Side-chain recognition between a minibinder and a BlaI/MecI/CopY family regulator

The starting design is an 83-residue minibinder that lays two helices against its target, a BlaI/MecI/CopY family transcriptional regulator from an Armatimonadota bacterium. All structures and binding effects described here are computed, and none is measured.

Target sequence: MDSKDGARDYVGIRKGLGGQSLGELEAQILDIIWELEPPVSTTQVFKVMYPRRELSYSTIMLTMAKLARKGVLTQERTGDKKTDPFIYKPNVSRKEMGIALLNAVSTQVLGKSLDEAIVELCGENGKITQGSVTKLKEMVTKEENR

Starting design: SEEIEKTFDQIIDVLKKIFKLAPPLATAYIRVIVVGSNDDDDDEEEAEEAERKFNKLLNTLRRYLRRLKRLMRKFKKLIKAAQ

The two are predicted to dock like this:
């Protein structure tokens, strides 16, 4: 492949996210879902998207179903009929996406994810103080709730 | 053991800085994907700016991770020496 495919820093990060890549429309829809109050319907996403891009309802619906098949969204039925619409919620928040990016870059720089590095600190240093382990766990919890 | 505690506190501090990058990294990443497919001249300049912003965050993250790597190596040596 040419150098363009391998030259940009974020190419390696896309691969490091476990091979999960987002198409342009998928990324835009996910960004919209993060701004809405989950769970969300295809109609809600369509209404936000249409003024920006005049895409068909079917295009939005199929893309959201594709995101659900990728495990990015959870799809749920609203009723028992096959014509009843689905609702969706993200399996990954914006913060969780950012943490996944941190872990991918950490793997490149440290040879391990941040999660693995933190476990290593706890395990190797469990003999030092329980207070140090508690401080580390509190920091991680605080950053996850932010 | 004052050095051990100081080094551990430095590790905590750099980890905090790293985790604070998660939200802006996610936002910048999505922005690069969304604007990166346009062929228009104005959109191409916007895409280049989005990429520069994302790369700036990546470089900051890499700098923090290199510091974390050094601190973890130092901490491990201090612990072994204290045993």
């Amino acid at each position: 492949m040419d150098s363009k495919d391998g030259a940009r820093d974020y190419v390696g990060i896309r691969k490091g996210l476990g091979g999960q890549s987002l198409g342009e429309l998928e990324a835009q829809i996910l960004d919209i879902i993060w701004e809405l109050e989950p769970p969300v319907s295809t109609t809600q996403v369509f209404k936000v998207m249409y003024p920006r891009r005049e895409l068909s309802y079917s295009t939005i619906m199929l893309t959201m179903a594709k995101l659900a098949r990728k495990g990015v969204l959870t799809q749920e039925r609203t009723g028992d009929k096959k014509t009843d619409p689905f609702i969706y919620k993200p399996n990954v928040s914006r913060k969780e996406m950012g943490i996944a990016l941190l872990n991918a870059v950490s793997t490149q720089v440290l040879g391990k994810s941040l999660d693995e590095a933190i476990v290593e600190l706890c395990g190797e240093n469990g003999k030092i103080t329980q207070g140090s382990v508690t401080k580390l766990k509190e920091m991680v919890t605080k950053e996850e709730n932010r | 053991s004052e050095e051990i505690e100081k080094t551990f506190d430095q590790i905590i501090d750099v980890l905090k800085k790293i985790f604070k990058l998660a939200p802006p990294l996610a936002t910048a990443y999505i922005r690069v994907i969304v604007v990166g497919s346009n062929d228009d001249d104005d959109d191409e300049e916007e895409a280049e700016e989005a990429e520069r912003k994302f790369n700036k965050l990546l470089n900051t993250l890499r700098r923090y991770l290199r510091r974390l790597k050094r601190l973890m190596r130092k901490f491990k040596k201090l612990i072994k020496a204290a045993q």

The binder's first helix runs along a largely nonpolar surface, with Phe19 against target Leu114 and Ile118, Ala22 over target Gly98, and Ile30 beside target Trp34. Its second helix sets Leu61 and Leu65 against target Val105. Each trial changes several binder residues in the current lead, initially this design.

Trial 1. The changes are Lys20Ala, Ile30Met, Glu51Gln and Phe75Tyr. Ile30 rests on target Ala27, Asp31 and Trp34, and Phe75 on target Leu121 and Asn125; the other two only graze the target. Predicted binding is essentially unchanged. Met30 keeps target Ala27 and Trp34, and Tyr75 hydrogen-bonds to target Asn125. The binder's Asp9 loses its salt bridge to target Lys135, so gains and losses may cancel.

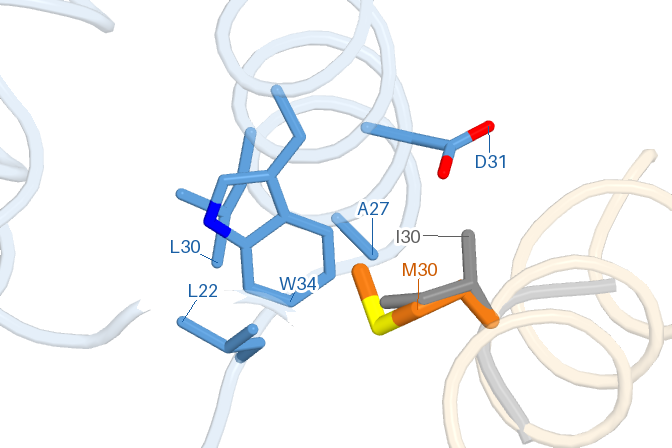
Ile30Met near target Ala27, Asp31 and Trp34, with the old side chain gray, the new one orange and target residues blue. These views use one predicted model apiece and draw its polar contacts as dashes; the discussion ignores those that don't recur across predictions.

Trial 2. Tyr29Trp replaces a ring touching target Arg14, Leu17, Met97 and Leu101. Met72Phe, Phe75Met and Ile79Leu alter second-helix residues lying along target Ala117, Leu121, Asn125 and Ile128. The variant is predicted to bind about as well as the current lead. Trp29 retains target Met97 and Leu101 and hydrogen-bonds to the backbone of target Ala7. Phe72 and Met75 still cover target Leu121, which seems to accept different nonpolar shapes.

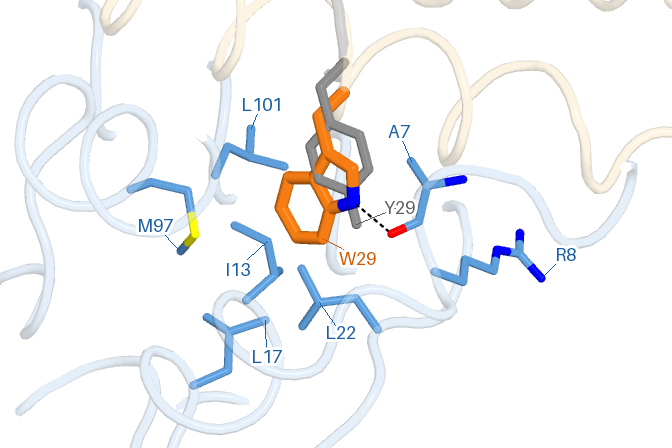
Tyr29Trp among target Ala7, Ile13, Met97 and Leu101.

Trial 3. Lys16Ala, Phe19Tyr, Ile33Val and Arg66Tyr come together. Lys16 and Phe19 share target Met139, Ile33 touches target Leu22 and Ala27, and Arg66 brushes target Val109. Predicted binding holds steady. Tyr19 stays on target Leu114 and Ile118 and reaches Val140, while Ala16 makes little contact. Keeping an aromatic ring at 19 probably preserves the important packing.

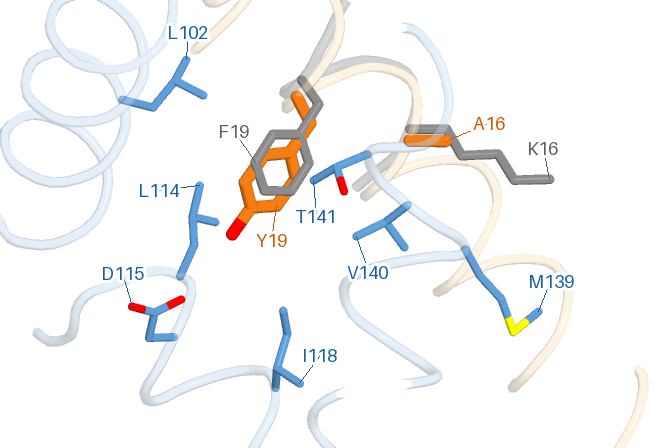
Phe19Tyr and Lys16Ala beside target Leu114, Ile118, Met139 and Val140.

Trial 4. Leu65Tyr changes a residue seated on target Val105, Ser106, Val109 and Leu110, and Lys76Arg one on target Glu124. Leu21Asp and Glu51Gln affect marginal contacts. By the model, binding is about as likely as before. Tyr65 keeps the leucine's partners and hydrogen-bonds to the backbone of target Leu102, while Arg76 pairs with target Glu120. These polar bonds may only repay the cost of shedding water.

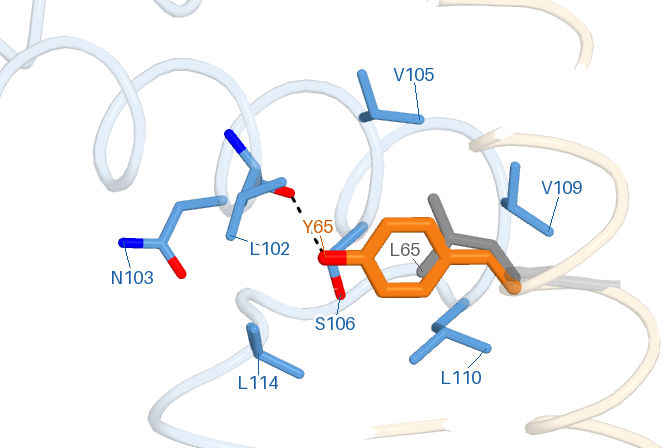
Leu65Tyr against target Leu102, Val105, Ser106, Val109 and Leu110.

Trial 5. Aromatic rings enter through Ala26Tyr, Glu51Trp, Asn55Tyr and Met72Phe. Ala26 faces target Arg94 and Met97, Met72 covers target Ala117 and Leu121, and the other two contribute little. The design is predicted to bind worse. Tyr26 spreads onto target Trp34 and Gly98, but binder Ile30 loses Trp34. Since Phe72 was tolerated in trial 2, crowding at 26 is a plausible, though unisolated, cause.

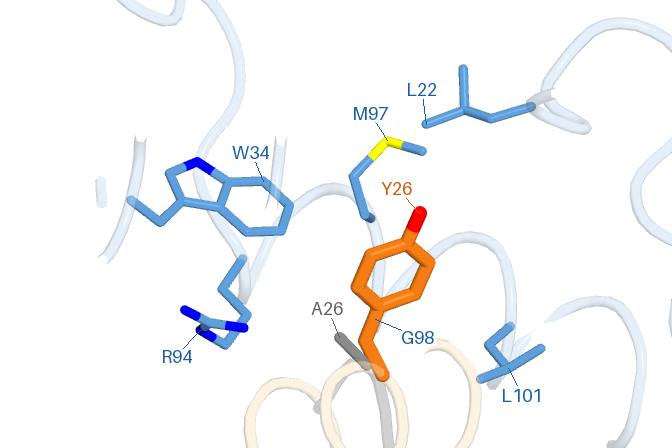
Ala26Tyr near target Trp34, Arg94, Met97 and Gly98.

Trial 6. Asp9Leu replaces the partner of target Lys135, and Leu65His the leucine on target Val105 and its neighbours. Leu21Ile and Glu51Tyr alter glancing contacts. Predicted binding is roughly unchanged. His65 preserves the packing and hydrogen-bonds to target Ser106, while Leu9 has no lasting partner. The salt bridge thus appears dispensable, as exposed ones often are.

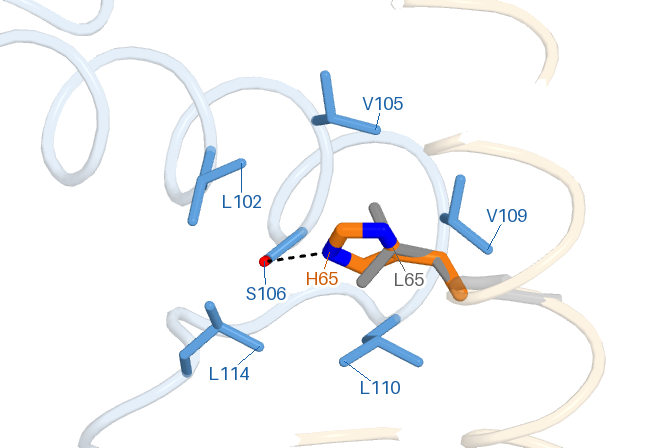
Leu65His beside target Val105, Ser106, Val109 and Leu110.

Trial 7. This trial combines Leu15Met, Ile18Phe, Ala26Pro and Leu61His. Leu15 touches target Met139, Ala26 target Arg94 and Met97, and Ile18 and Leu61 share target Leu102. The set is predicted to diminish binding. His61 loses target Val105, and binder Ala22 leaves target Gly98 and Ile99. Proline, lacking a backbone NH, may disturb the helix, and histidine may suit its nonpolar surroundings poorly.

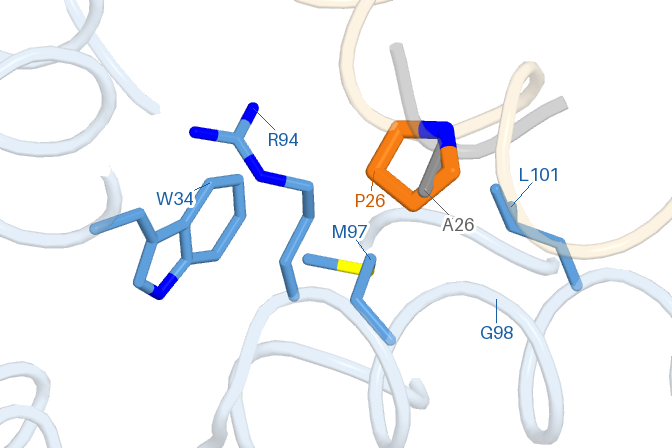
Ala26Pro near target Trp34, Arg94, Met97 and Gly98.

Trial 8. Phe8Met and Ile79Val change residues touching target Ser132 and Ile128, respectively. Tyr29Asn removes the ring on target Met97 and Leu101, and Met72Arg brings charge toward target Leu121. Predicted binding is sharply reduced. The model finds no reliable placement for the binder, so contacts cannot explain the loss.

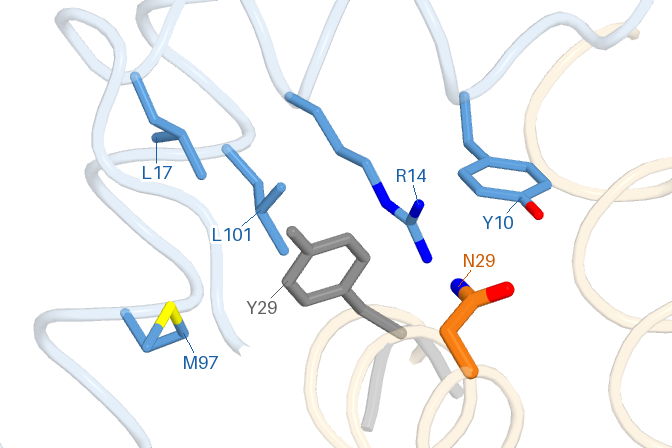
Tyr29Asn, laid onto the earlier design's pose, near target Arg14, Leu17, Met97 and Leu101.

Trial 9. The changes are Asp9Gln, Ala22Leu, Ile33Met and Leu61Trp. Asp9 pairs with target Lys135, Ala22 lies over target Gly98, Ile99 and Leu102, Ile33 meets target Ala27, and Leu61 target Leu102 and Val105. This variant is far less likely to bind, by the model. Its position is again uncertain. Enlarging two residues that converge on target Leu102 could prevent the helices from seating.

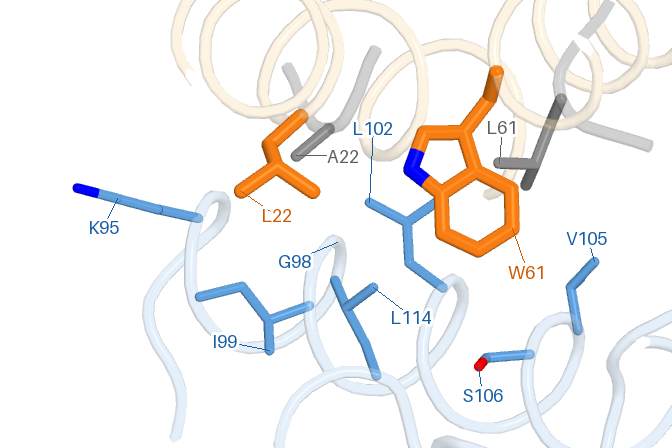
Ala22Leu and Leu61Trp with target Gly98, Ile99, Leu102 and Val105.

Trial 10. Ile33Phe and Leu61Phe enlarge the residues on target Ala27 and Val105, respectively. Arg62Leu removes a salt bridge to target Asp9, and Arg66Trp replaces a light contact with target Val109. The design is predicted to bind much worse. Phe33 finds no stable partner. Phe61 extends to target Leu114, while binder Ile18 and Ala22 lose target Leu102, suggesting that the ring displaces its neighbours.

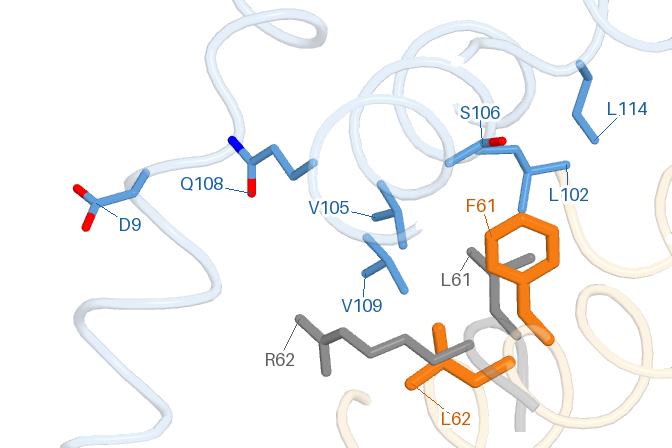
Arg62Leu and Leu61Phe near target Asp9, Leu102, Val105 and Val109.

Trial 11. Lys16Arg, Leu25Phe, Ile33Gln and Arg66Tyr alter contacts with target Met139, Leu101, Ala27 and Val109, in that order. Predicted binding stays level. Phe25 adds target Val105, and Gln33 turns to target Arg8. The isoleucine's packing at 33 seems replaceable, at least in this combination.

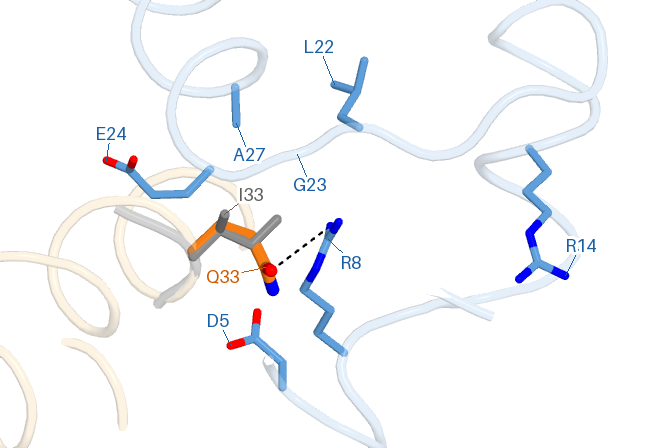
Ile33Gln among target Arg8, Leu22, Glu24 and Ala27.

Trial 12. Met72Arg, at the residue covering target Ala117 and Leu121, accompanies Lys16Arg, over target Met139, and Lys20Gly and Lys53Arg, where there is little or no contact. There is no clear change in predicted binding. Arg72 loses target Leu121 and forms a salt bridge with target Glu120, but also approaches the positive target Lys112. Attraction and repulsion may offset each other.

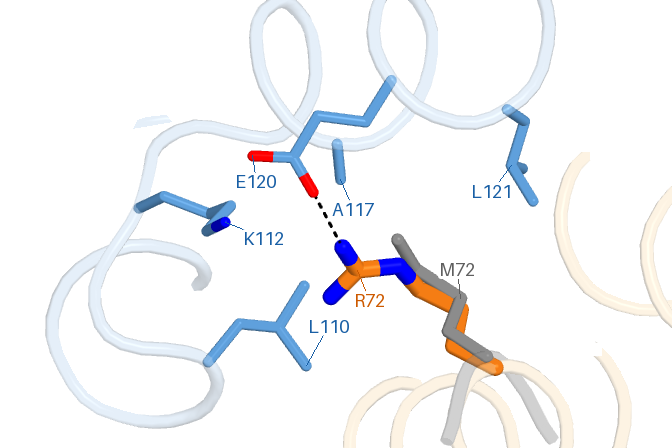
Met72Arg near target Lys112, Ala117, Glu120 and Leu121.

Trial 13. Tyr29Asn removes the ring spanning target Arg14, Leu17, Met97 and Leu101. Lys16Arg, on target Met139, and the peripheral Lys20Gly and Glu51Gln join it. The variant is predicted to bind much as the current lead does. Asn29 touches only target Leu101, and binder Thr27 gains a hydrogen bond to target Arg94. The ring appears unnecessary, and neither Asn29 nor Arg72 seems sufficient to explain trial 8.

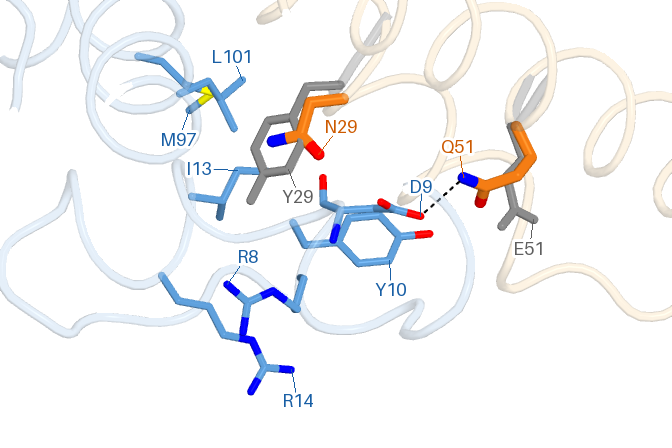
Tyr29Asn and Glu51Gln near target Tyr10, Arg14, Met97 and Leu101.

Trial 14. Tyr29Asn recurs with Val34Ile, Ser37Gly and Leu61Val. Besides the Tyr29 contacts just described, Val34 touches target Ala27 and Gln28, the loop residue Ser37 target Glu24, and Leu61 target Leu102 and Val105. Predicted binding is improved, and this design becomes the current lead. Ile34 and Val61 keep their predecessors' partners, Asn29 holds target Leu101, and Gly37 makes little contact. Binder Phe19 gains target Ile99, and Thr27 bonds to target Arg94. Less bulk may let the helices settle, though no single change can be credited.

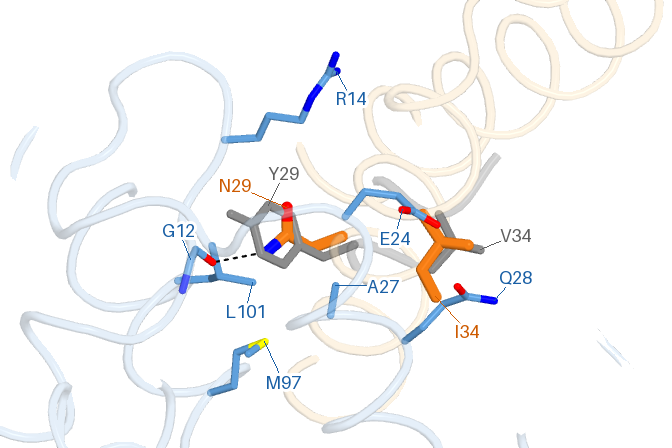
Tyr29Asn and Val34Ile with target Ala27, Gln28, Met97 and Leu101.

Trial 15. The new lead receives Asp9Ser, Ala26Gln, Ile34His and Val61Leu. Asp9 now has no partner, Ala26 faces target Arg94 and Met97, Ile34 target Ala27 and Gln28, and Val61 target Leu102 and Val105. The result is less likely to bind, by the model. His34 disengages, Gln26 shifts from target Arg94 to Leu101, and binder Thr27 loses its hydrogen bond. Looser packing along the first helix may be responsible.

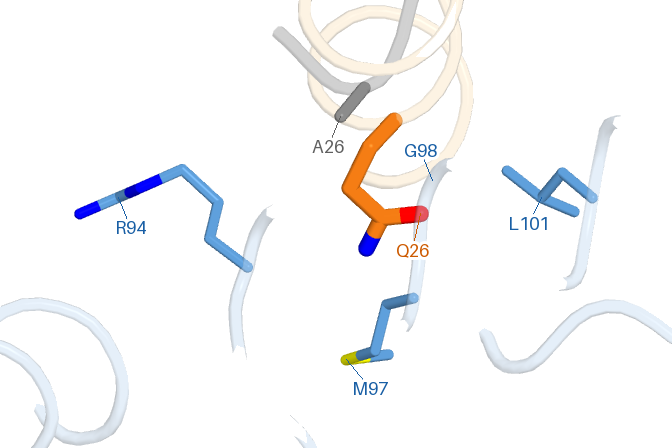
Ala26Gln beside target Arg94, Met97, Gly98 and Leu101.

Trial 16. Pro23Glu, Leu25Val, Ile30Met and Ile79Val are tried together. Pro23 touches target Lys95, Leu25 target Leu101 and Leu102, and Ile30 target Ala27, Asp31, Trp34 and Met97; Ile79 skims target Glu124. The combination is predicted to boost binding and is carried forward as the current lead. Met30 reaches target Leu22 and Leu30, while Val25 keeps only target Leu101. Glu23 lies against the positive target Arg94 and Lys95, though also near Glu143. Fuller nonpolar packing and complementary charge may both help, but Met30 brought no net gain in trial 1.

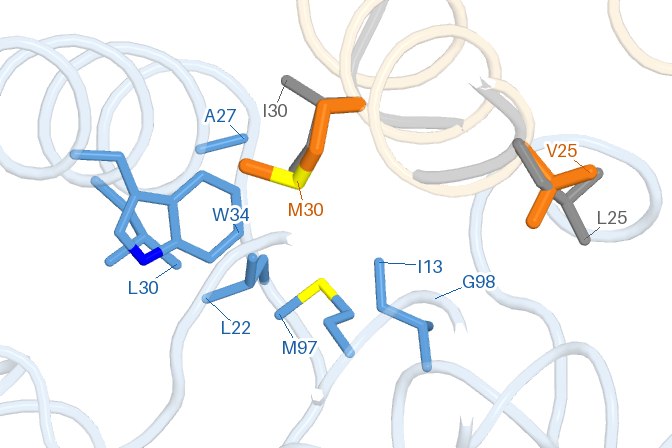
Ile30Met and Leu25Val near target Leu22, Leu30, Trp34 and Met97.

Trial 17. Ala26Val and Thr27Asp change two partners of target Arg94. Ile33Asn alters the contact with target Ala27, and Leu65Gln the patch around target Val105 and Leu110. Predicted binding is reduced. Gln65 hydrogen-bonds to the backbone of target Leu102 and Ser106 but gives up Leu110. Asp27 pairs with target Arg94 yet sits near the negative Asp31, and Asn33 scarcely engages. The new bonds apparently fail to offset lost packing and possible crowding by Val26.

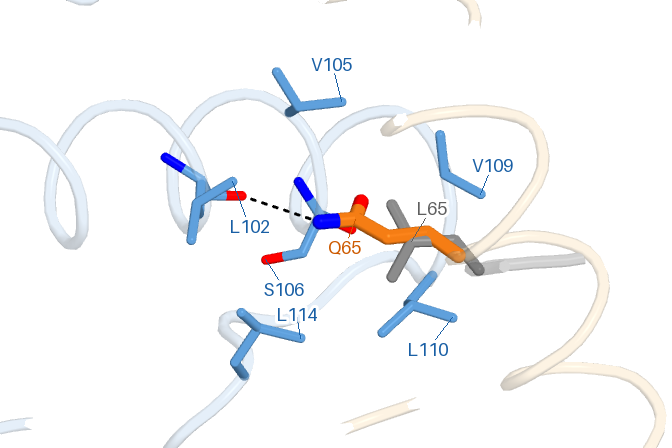
Leu65Gln against target Leu102, Val105, Ser106 and Leu110.

Trial 18. Ile12Asp and Leu15Tyr replace residues sharing target Val140, with Ile12 also covering Leu136 and Met139. Ala22Tyr enlarges the residue over target Gly98 and Ile99, and Val61Leu the one on target Leu102 and Val105. The variant is predicted to bind worse. Asp12 abandons its nonpolar patch, and Tyr15 moves to target Leu114 and Ile118. Tyr22 adds target Lys95 and Leu102 as binder Ile18 loses Leu102, again suggesting crowding.

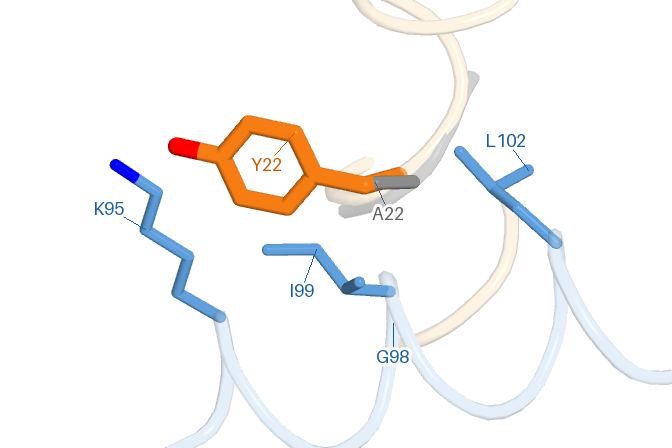
Ala22Tyr over target Lys95, Gly98, Ile99 and Leu102.

Trial 19. The changes are Met30Lys, Ile33Leu, Phe54Val and Leu65Phe. Met30 nestles among target Leu22, Leu30, Trp34 and Met97, Ile33 touches target Ala27, Phe54 makes slight contact, and Leu65 covers target Val105 and Leu110. This set is predicted to diminish binding. The binder shifts, and Lys30 touches only target Asp31. Phe65 gains target Leu102 and Leu114, but a charge at 30 probably forfeits more valuable nonpolar packing.

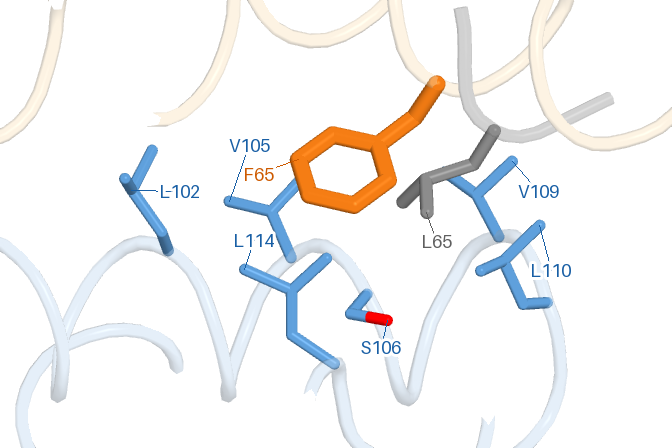
Leu65Phe among target Leu102, Val105, Leu110 and Leu114.

The best design overall comes from trial 16. It carries Pro23Glu, Leu25Val, Tyr29Asn, Ile30Met, Val34Ile, Ser37Gly, Leu61Val and Ile79Val, and is predicted to bind better than the start, through a confidently modelled interface.

Final design: SEEIEKTFDQIIDVLKKIFKLAEPVATANMRVIIVGGNDDDDDEEEAEEAERKFNKLLNTVRRYLRRLKRLMRKFKKLVKAAQ

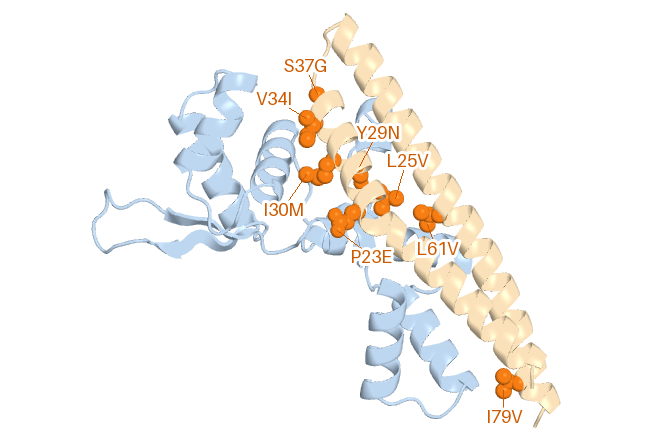
The whole final complex, with the target pale blue, the binder pale orange and side chains that differ from the start as orange spheres.

The predictions favor closely fitted nonpolar packing, with the caution that no change is tested alone. On the binder's first helix, this means Ile12 on target Leu136, Met139 and Val140, an aromatic ring at 19 on target Leu114 and Ile118, methionine or isoleucine at 30 beside target Trp34, and isoleucine or valine at 34 on target Ala27. Alanine is favored at 22 and 26, flanking target Gly98, since every variant replacing either is predicted to bind worse. Glu23 and Thr27 offer polar partners to target Lys95 and Arg94, and position 29 needs no large ring.

On the second helix, the predictions favor a compact valine at 61 against target Leu102 and Val105, and a residue at 65 that keeps target Leu110 covered, such as leucine, with tyrosine and histidine tolerated. Positions 72 and 75 are more permissive. The predictions argue against bulk at 22 and 26, rings at 61, charge at 12 and 30, and giving up nonpolar packing for an extra hydrogen bond or salt bridge.